# A two-helix binder against Malassezia NudC

A methionine projects from a helix near the end of the target chain, offering a flexible, nonpolar surface amid many charged side chains. The target is the nuclear movement protein NudC from Malassezia, possibly just one domain of it, and the binder was a 63-residue miniprotein. All structures and binding effects described here came from computer prediction, not from laboratory measurement.

Target sequence: MTLDADEYSKLSLDEQNEYDTKQRKQEHAEQAALPYRWSQKLDHVEVNVPVPSGTRARQVQVTFKSKALSVKVNETVFVEGALPKPVKVDECTWTIDGDILSVHLEKANQNEWWPHVVTHHPKIDTSKIAPEDSKLSDLDGETRAMVEKMMMENRQKVCSS

Starting binder: MSEKEMILEKIERVYRQFMRLANEFLRKKKSGELKNEEQIQRYKRDLKKLFEQNERLMKELNQ

Computed backbone of the complex, before any changes:
Amino acid sequence: MTLDADEYSKLSLDEQNEYDTKQRKQEHAEQAALPYRWSQKLDHVEVNVPVPSGTRARQVQVTFKSKALSVKVNETVFVEGALPKPVKVDECTWTIDGDILSVHLEKANQNEWWPHVVTHHPKIDTSKIAPEDSKLSDLDGETRAMVEKMMMENRQKVCSS
Amino acid sequence: MSEKEMILEKIERVYRQFMRLANEFLRKKKSGELKNEEQIQRYKRDLKKLFEQNERLMKELNQ
């Protein structure tokens, strides 16, 4: 169950905390169940696909289309589906190192986060991703200072506990 | 749950709310959706409120 911004704002602080904790647990479980791990920056998505040990590049078939991705190893589909947003096909690539097939998807729109890699896979909540350092320069000095301090204090809090 | 653990949980909640708002502000600045100065100042004001709430909680954590 996912609330929109208006519904969320109407919750009490305790209700917001319970909702956020529950959503975080469910998201973590859904992402852990994927046959791959992925991360993103504003300009690209990186998908790390575990493959059988000893997989060679000649066994890998990756097809990039503006809004589709297909990743196969020896005719077995590892990831295949519609992308949520367009990519710059000529700038997408892949590599293989050991038992990890890494796929780089260069976003056509580099001003937004993707909620998932393919549209039939579970979404993450993108509203809470800390901004990249390179994007902080788009903020005025006062706002940038606040963001940087919040990030620094959060890192210290996590490491200390 | 200890008193310090409750404060840390509140800090985490404020941090997530702050980052949600900061990301929305950045997205709208980039997309051109911020039409006037009043909208920009509302974002700055709300971010400042959350930042100050975080600072108060951090002081409470350290006594």

That methionine, target Met150, lay against Tyr15 and Phe18 of the binder's first helix and Phe51 and Asn54 of its second. The site also included a target loop, running from Asp125 to Asp140, and a polar helix bearing Arg24. Each variant was made from the best design so far and compared with it.

## Around Met150 and the neighbouring loop

Consider Met19Asn, in the first helix, where the methionine had packed on target Ala130. It was predicted to leave binding about the same and was not kept. The asparagine hydrogen-bonded to the backbone of target Lys128 and packed along Lys128 to Ala130, so a polar contact apparently could stand in for a nonpolar one here.

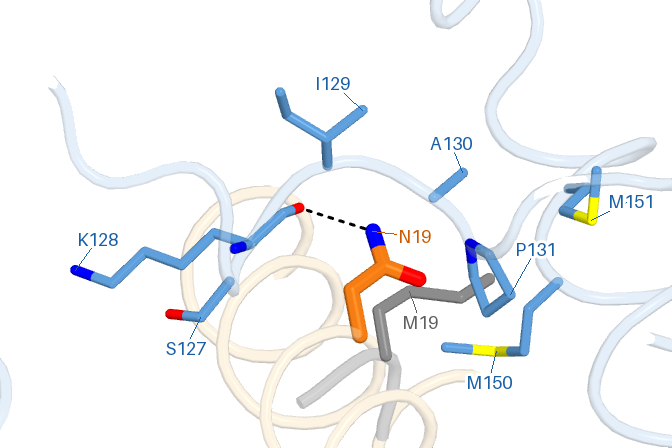
Met19Asn beside target Lys128, Ile129 and Ala130, with the old side chain gray, the new one orange and target residues blue. Dashes in these pictures mark polar contacts in a single prediction; the description keeps to bonds found in a majority of the models.

Asn54Ile replaced a second-helix residue that packed on target Met150 and hydrogen-bonded to Glu153. The prediction flagged a large possible loss of affinity, and the variant was dropped. The model could not place this binder reliably, so no new contacts explain the result. A branched, nonpolar side chain may fit poorly beside that glutamate.

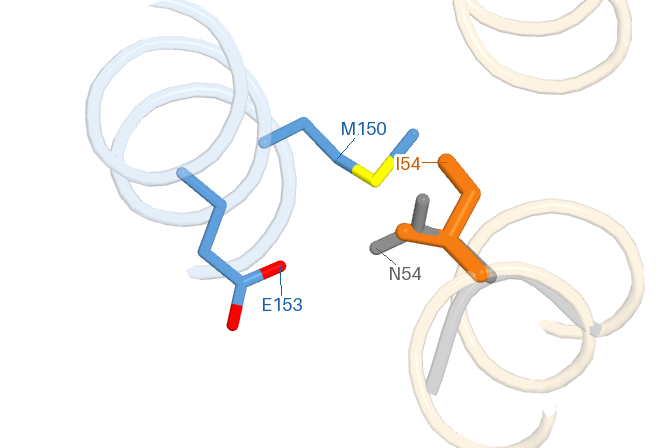
Asn54Ile near target Met150 and Glu153, with the variant overlaid on the earlier pose.

Ala22Leu enlarged a first-helix residue that only grazed target Val147. The modelled interaction benefited, and this became the best design so far. The leucine reached target Pro131, Leu139 and Val147, although binder Phe18 lost contact with Met146. It probably filled a nonpolar hollow between loop and helix that alanine had left open.

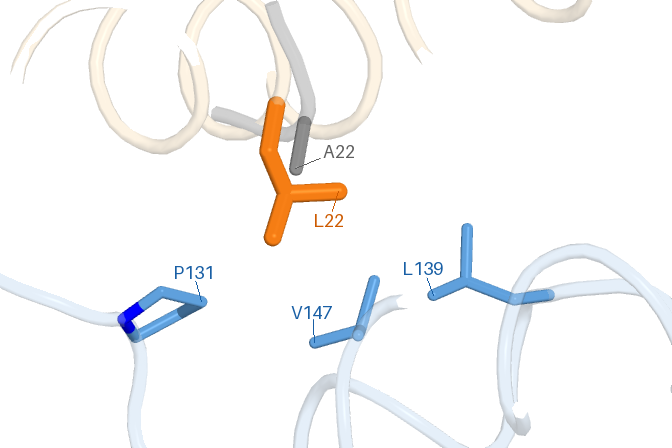
Ala22Leu among target Pro131, Leu139 and Val147.

Tyr15His and Leu22Val came together. The tyrosine had rested on target Met150 and Asn154, and the leucine on Pro131, Leu139 and Val147. Adding the pair was expected to make binding weaker, so neither was kept. Histidine retained both neighbours and hydrogen-bonded to the Met150 backbone, but valine fell short of Leu139, and binder Leu8 and Ile11 left target Lys157. Smaller side chains may have loosened the fit, though the mutations cannot be judged separately.

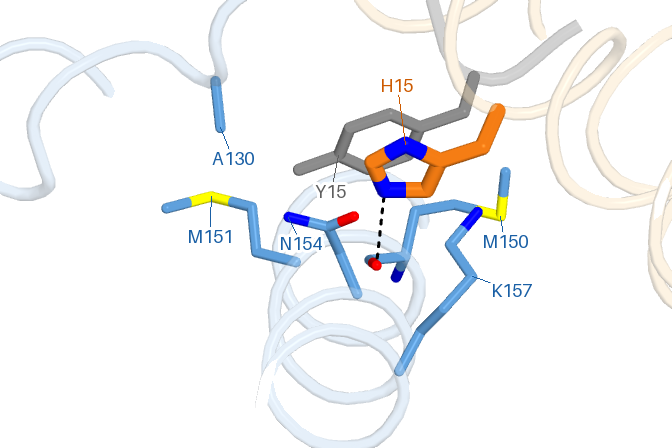
Tyr15His beside target Met150 and Asn154.

Met58Ile altered a second-helix residue that lay against target Glu153. Predicted binding was, tentatively, unchanged, and methionine stayed. Isoleucine made the same contact, suggesting that this peripheral position cared little about the difference in shape.

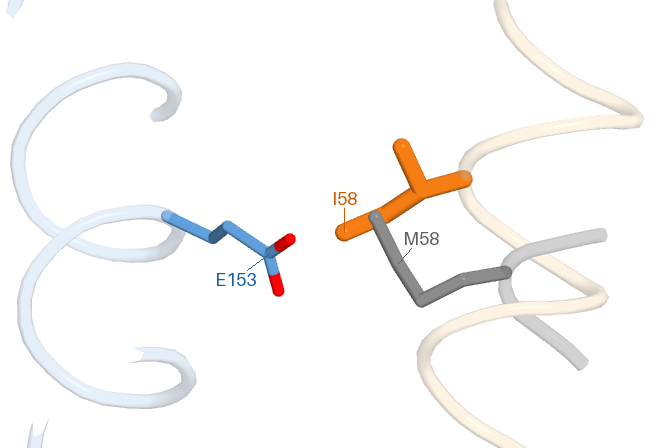
Met58Ile next to target Glu153.

## The charged and polar surfaces

Arg16Glu reversed the charge of a first-helix residue that pressed against target Lys128, positive beside positive. The mutant was predicted to bind far more avidly than the best design so far and took its place. Glutamate formed salt bridges with target Arg24 and Lys128, while binder Glu12 switched its salt bridge from Lys157 to Arg24. Relief of repulsion and new attraction were both plausible causes.

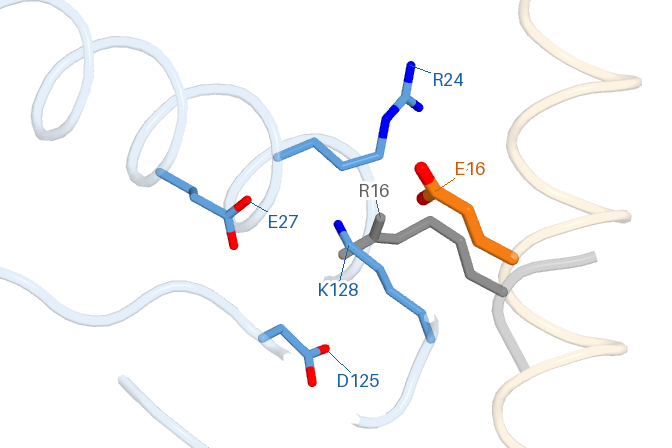
Arg16Glu near target Arg24 and Lys128.

Consider next Arg20Asn with Asn23Leu. Binder Arg20 had formed a salt bridge with target Asp125, and Asn23 had hydrogen-bonded to the backbone of Ser127 and Ile129. The pair greatly worsened predicted binding and was discarded. The binder shifted, Asn20 found no lasting partner, Leu23 packed on target Pro131, and binder Glu12 and Glu16 lost their bridges to Arg24. A leucine side chain cannot form hydrogen bonds, so the grip on the loop probably suffered, but either mutation could have been responsible.

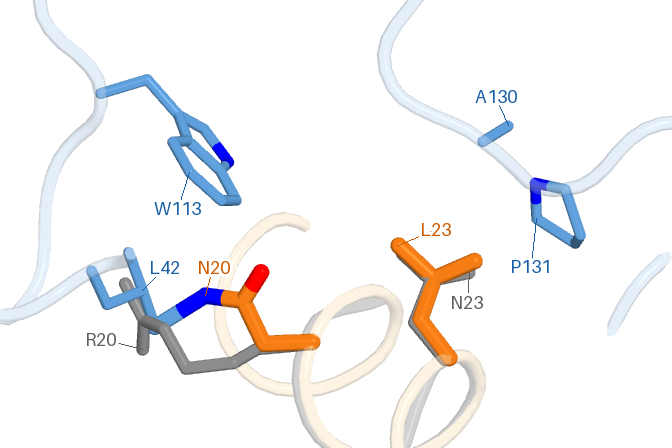
Asn23Leu and Arg20Asn with target Ala130 and Pro131, the old binder overlaid on the new pose.

Lys48Arg changed a second-helix residue that packed on target Met146. It was flagged as probably making no difference to predicted affinity, and lysine remained. Arginine kept that packing and added a salt bridge to target Glu142. Exposed salt bridges often yield little, perhaps because water already satisfies both partners.

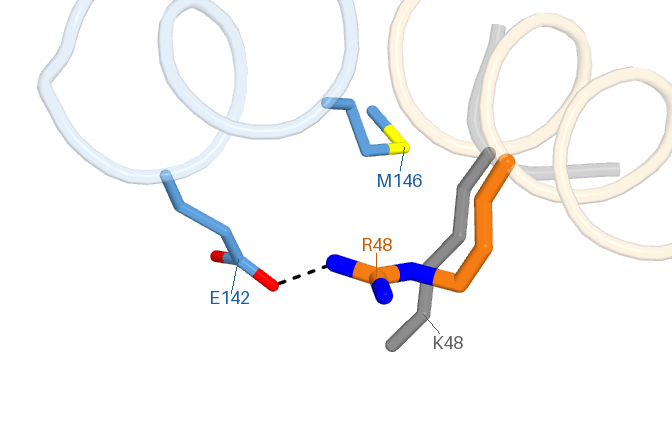
Lys48Arg with target Glu142 and Met146.

Glu9Asp shortened a first-helix side chain that only brushed target Arg24. The computed interaction was essentially unaffected, and the mutation was set aside. Aspartate formed a salt bridge with Arg24, but binder Glu12 and Glu16 already engaged that arginine, so another acid may have had little to add.

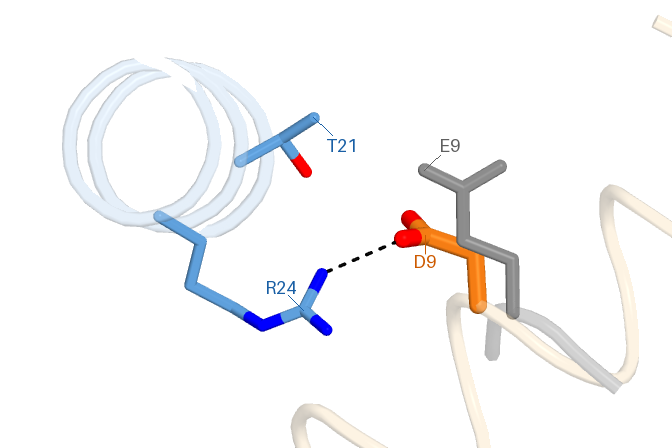
Glu9Asp near target Thr21 and Arg24.

Ile11Glu and Arg13Val were paired in the first helix. The isoleucine had packed on target Lys157, while the arginine made only glancing contact with Asn17 and Thr21. Adding them was predicted to make binding much tighter, and both were carried forward. Glu11 kept the packing and gained a salt bridge to Lys157, Val13 settled on Thr21, and binder Glu9 bridged to target Lys25.

Both mutations made the binder more negative, which plausibly suited these basic surroundings, though their separate shares were unknown. Binder Asn54 also lost its hydrogen bond to Glu153, so loss of that bond alone was unlikely to explain the Asn54Ile result.

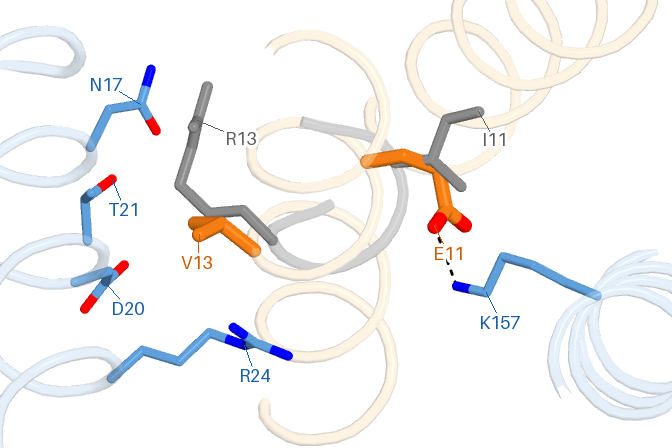
Arg13Val and Ile11Glu with target Asn17, Thr21, Arg24 and Lys157.

Leu8Tyr put an aromatic ring where leucine had packed on target Lys157. Modelled binding appeared unchanged, and leucine was retained. Tyrosine packed on the same lysine, and binder Glu12 regained a salt bridge to it. Either side chain seemed adequate against the lysine's hydrocarbon stem.

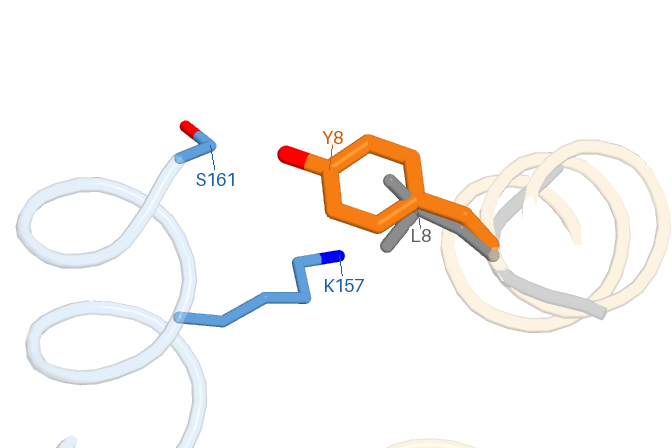
Leu8Tyr near target Lys157 and Ser161.

Glu12Asp shortened an acid that both packed on target Arg24 and formed a salt bridge with it. The mutant was expected to bind much as the best design so far did and was not adopted. Aspartate preserved those contacts and also bridged to Lys157, suggesting that the exact length of the acid mattered little.

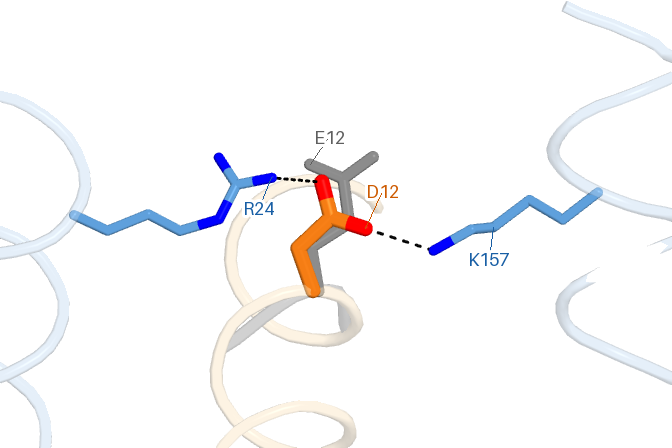
Glu12Asp between target Arg24 and Lys157.

## The central patch and its rim

Consider Phe18Tyr with Asn23Pro. The phenylalanine had packed on target Val147 and Met150, and the asparagine had bonded to the backbone of Ser127 and Ile129. Predicted binding was far worse, and both were rejected. No dependable pose emerged, leaving only chemical inference. Proline tends to disrupt a helix and cannot supply those hydrogen bonds, while tyrosine might have buried a hydroxyl in a nonpolar patch.

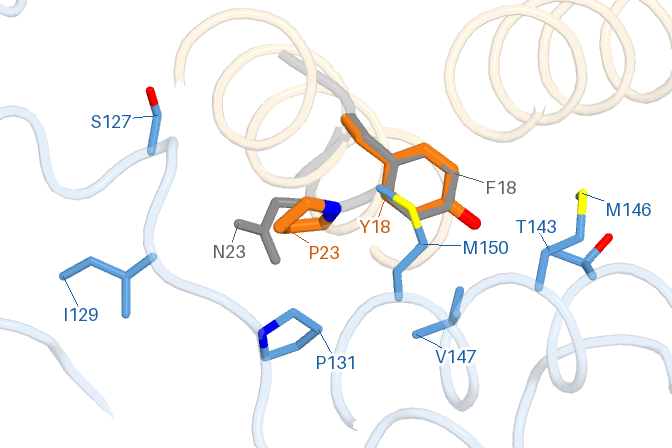
Phe18Tyr and Asn23Pro overlaid on the earlier pose, with target Ser127, Ile129, Val147 and Met150.

Glu55Gln neutralized a second-helix residue that packed on and formed a salt bridge with target Lys149, while sitting near the like-charged Glu153. The model flagged no real change in affinity, and glutamate stayed. Glutamine hydrogen-bonded to both target residues, so giving up an attraction and a repulsion together may have been an even trade.

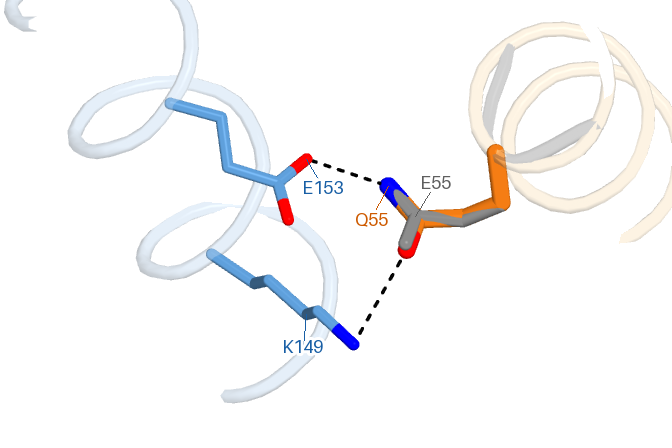
Glu55Gln beside target Lys149 and Glu153.

## The helix bearing Arg24

Val13Arg was combined with Lys48Tyr, replacing residues that packed on target Thr21 and Met146, respectively. The predicted interaction suffered, and the variant was dropped. Tyr48 still touched Met146, and Arg13 lay against Thr21 and Arg24. Binder Glu9 lost its bridge to target Lys25, and Glu12 stopped packing on Arg24. The returning positive charge may have disturbed these contacts, though the tyrosine could also have contributed.

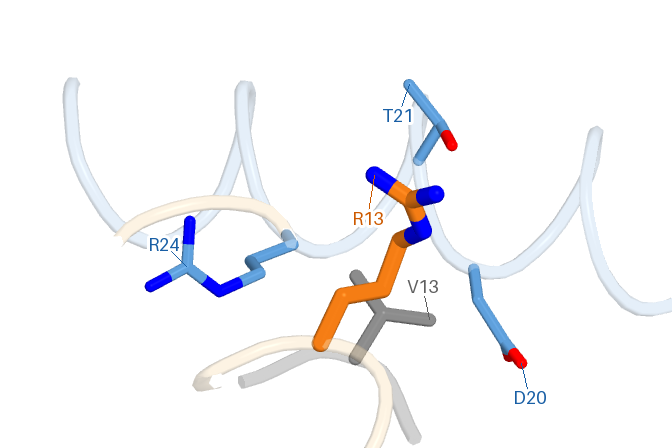
Val13Arg near target Asp20, Thr21 and Arg24.

Ser2Pro was then combined with Val13Arg. The serine, in the binder's opening loop, had no stable target contact, and the valine rested on Thr21. Adding these was computed to weaken binding, and neither was kept. Pro2 also stayed clear of the target, while Arg13 hydrogen-bonded to target Asn17 and packed on Asp20. The same Glu9 and Glu12 contacts disappeared again, pointing to the arginine as the likely cause, although it was never changed alone.

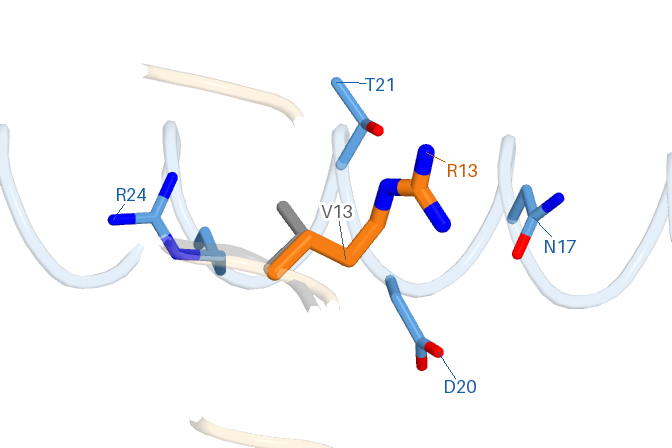
Val13Arg with target Asn17, Asp20, Thr21 and Arg24.

Glu16His replaced the acid that packed on and formed salt bridges with target Arg24 and Lys128. Predicted binding was, tentatively, unchanged, so glutamate remained. Histidine only packed on Lys128, while binder Glu9 picked up Arg24 and binder Arg20 lost its bridge to Asp125. Since a mostly neutral residue served about as well, the gain from Arg16Glu probably owed much to removing the positive charge.

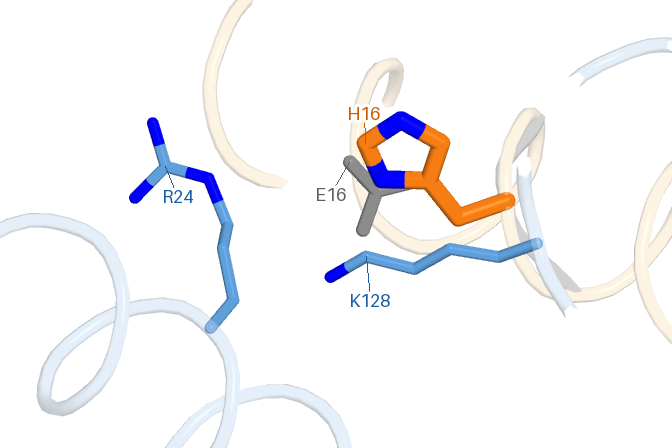
Glu16His beside target Arg24 and Lys128.

## What the target wants from a binder

The best design overall carried Ala22Leu, Arg16Glu, Ile11Glu and Arg13Val. Its interface was modelled with confidence, and it was predicted to bind far better than the starting binder.

Final binder: MSEKEMILEKEEVVYEQFMRLLNEFLRKKKSGELKNEEQIQRYKRDLKKLFEQNERLMKELNQ

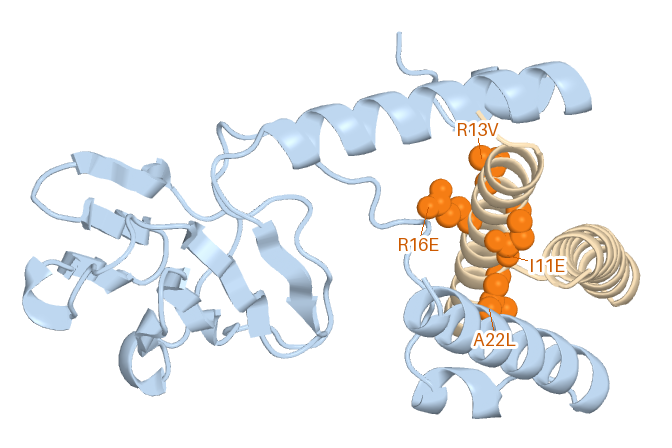
The final complex, with the target pale blue, the binder pale orange and the side chains that differ from the start as orange spheres.

The predictions favored a nonpolar centre, with binder Tyr15, Phe18 and Phe51 around target Met150, and a leucine at position 22 reaching Pro131, Leu139 and Val147. They also favored keeping Asn54 beside Met150. Along the target loop, the preferred designs retained binder Asn23 for backbone hydrogen bonds and Arg20 opposite Asp125, though these were only changed in paired mutations.

Facing target Arg24, Lys25, Lys128 and Lys157, the predictions favored an acidic or neutral surface: acids at binder positions 9 and 12, glutamate or histidine at 16, and Glu11 together with a small, nonpolar Val13. Positions 8, 19, 55 and 58 tolerated the substitutions tried, and 48 accepted lysine or arginine, but extra salt bridges alone did not reliably help. The changes to avoid, by these predictions, were arginine at 16 and probably 13, isoleucine at 54, shrinking 15 and 22 together, and, most likely, leucine or proline at 23.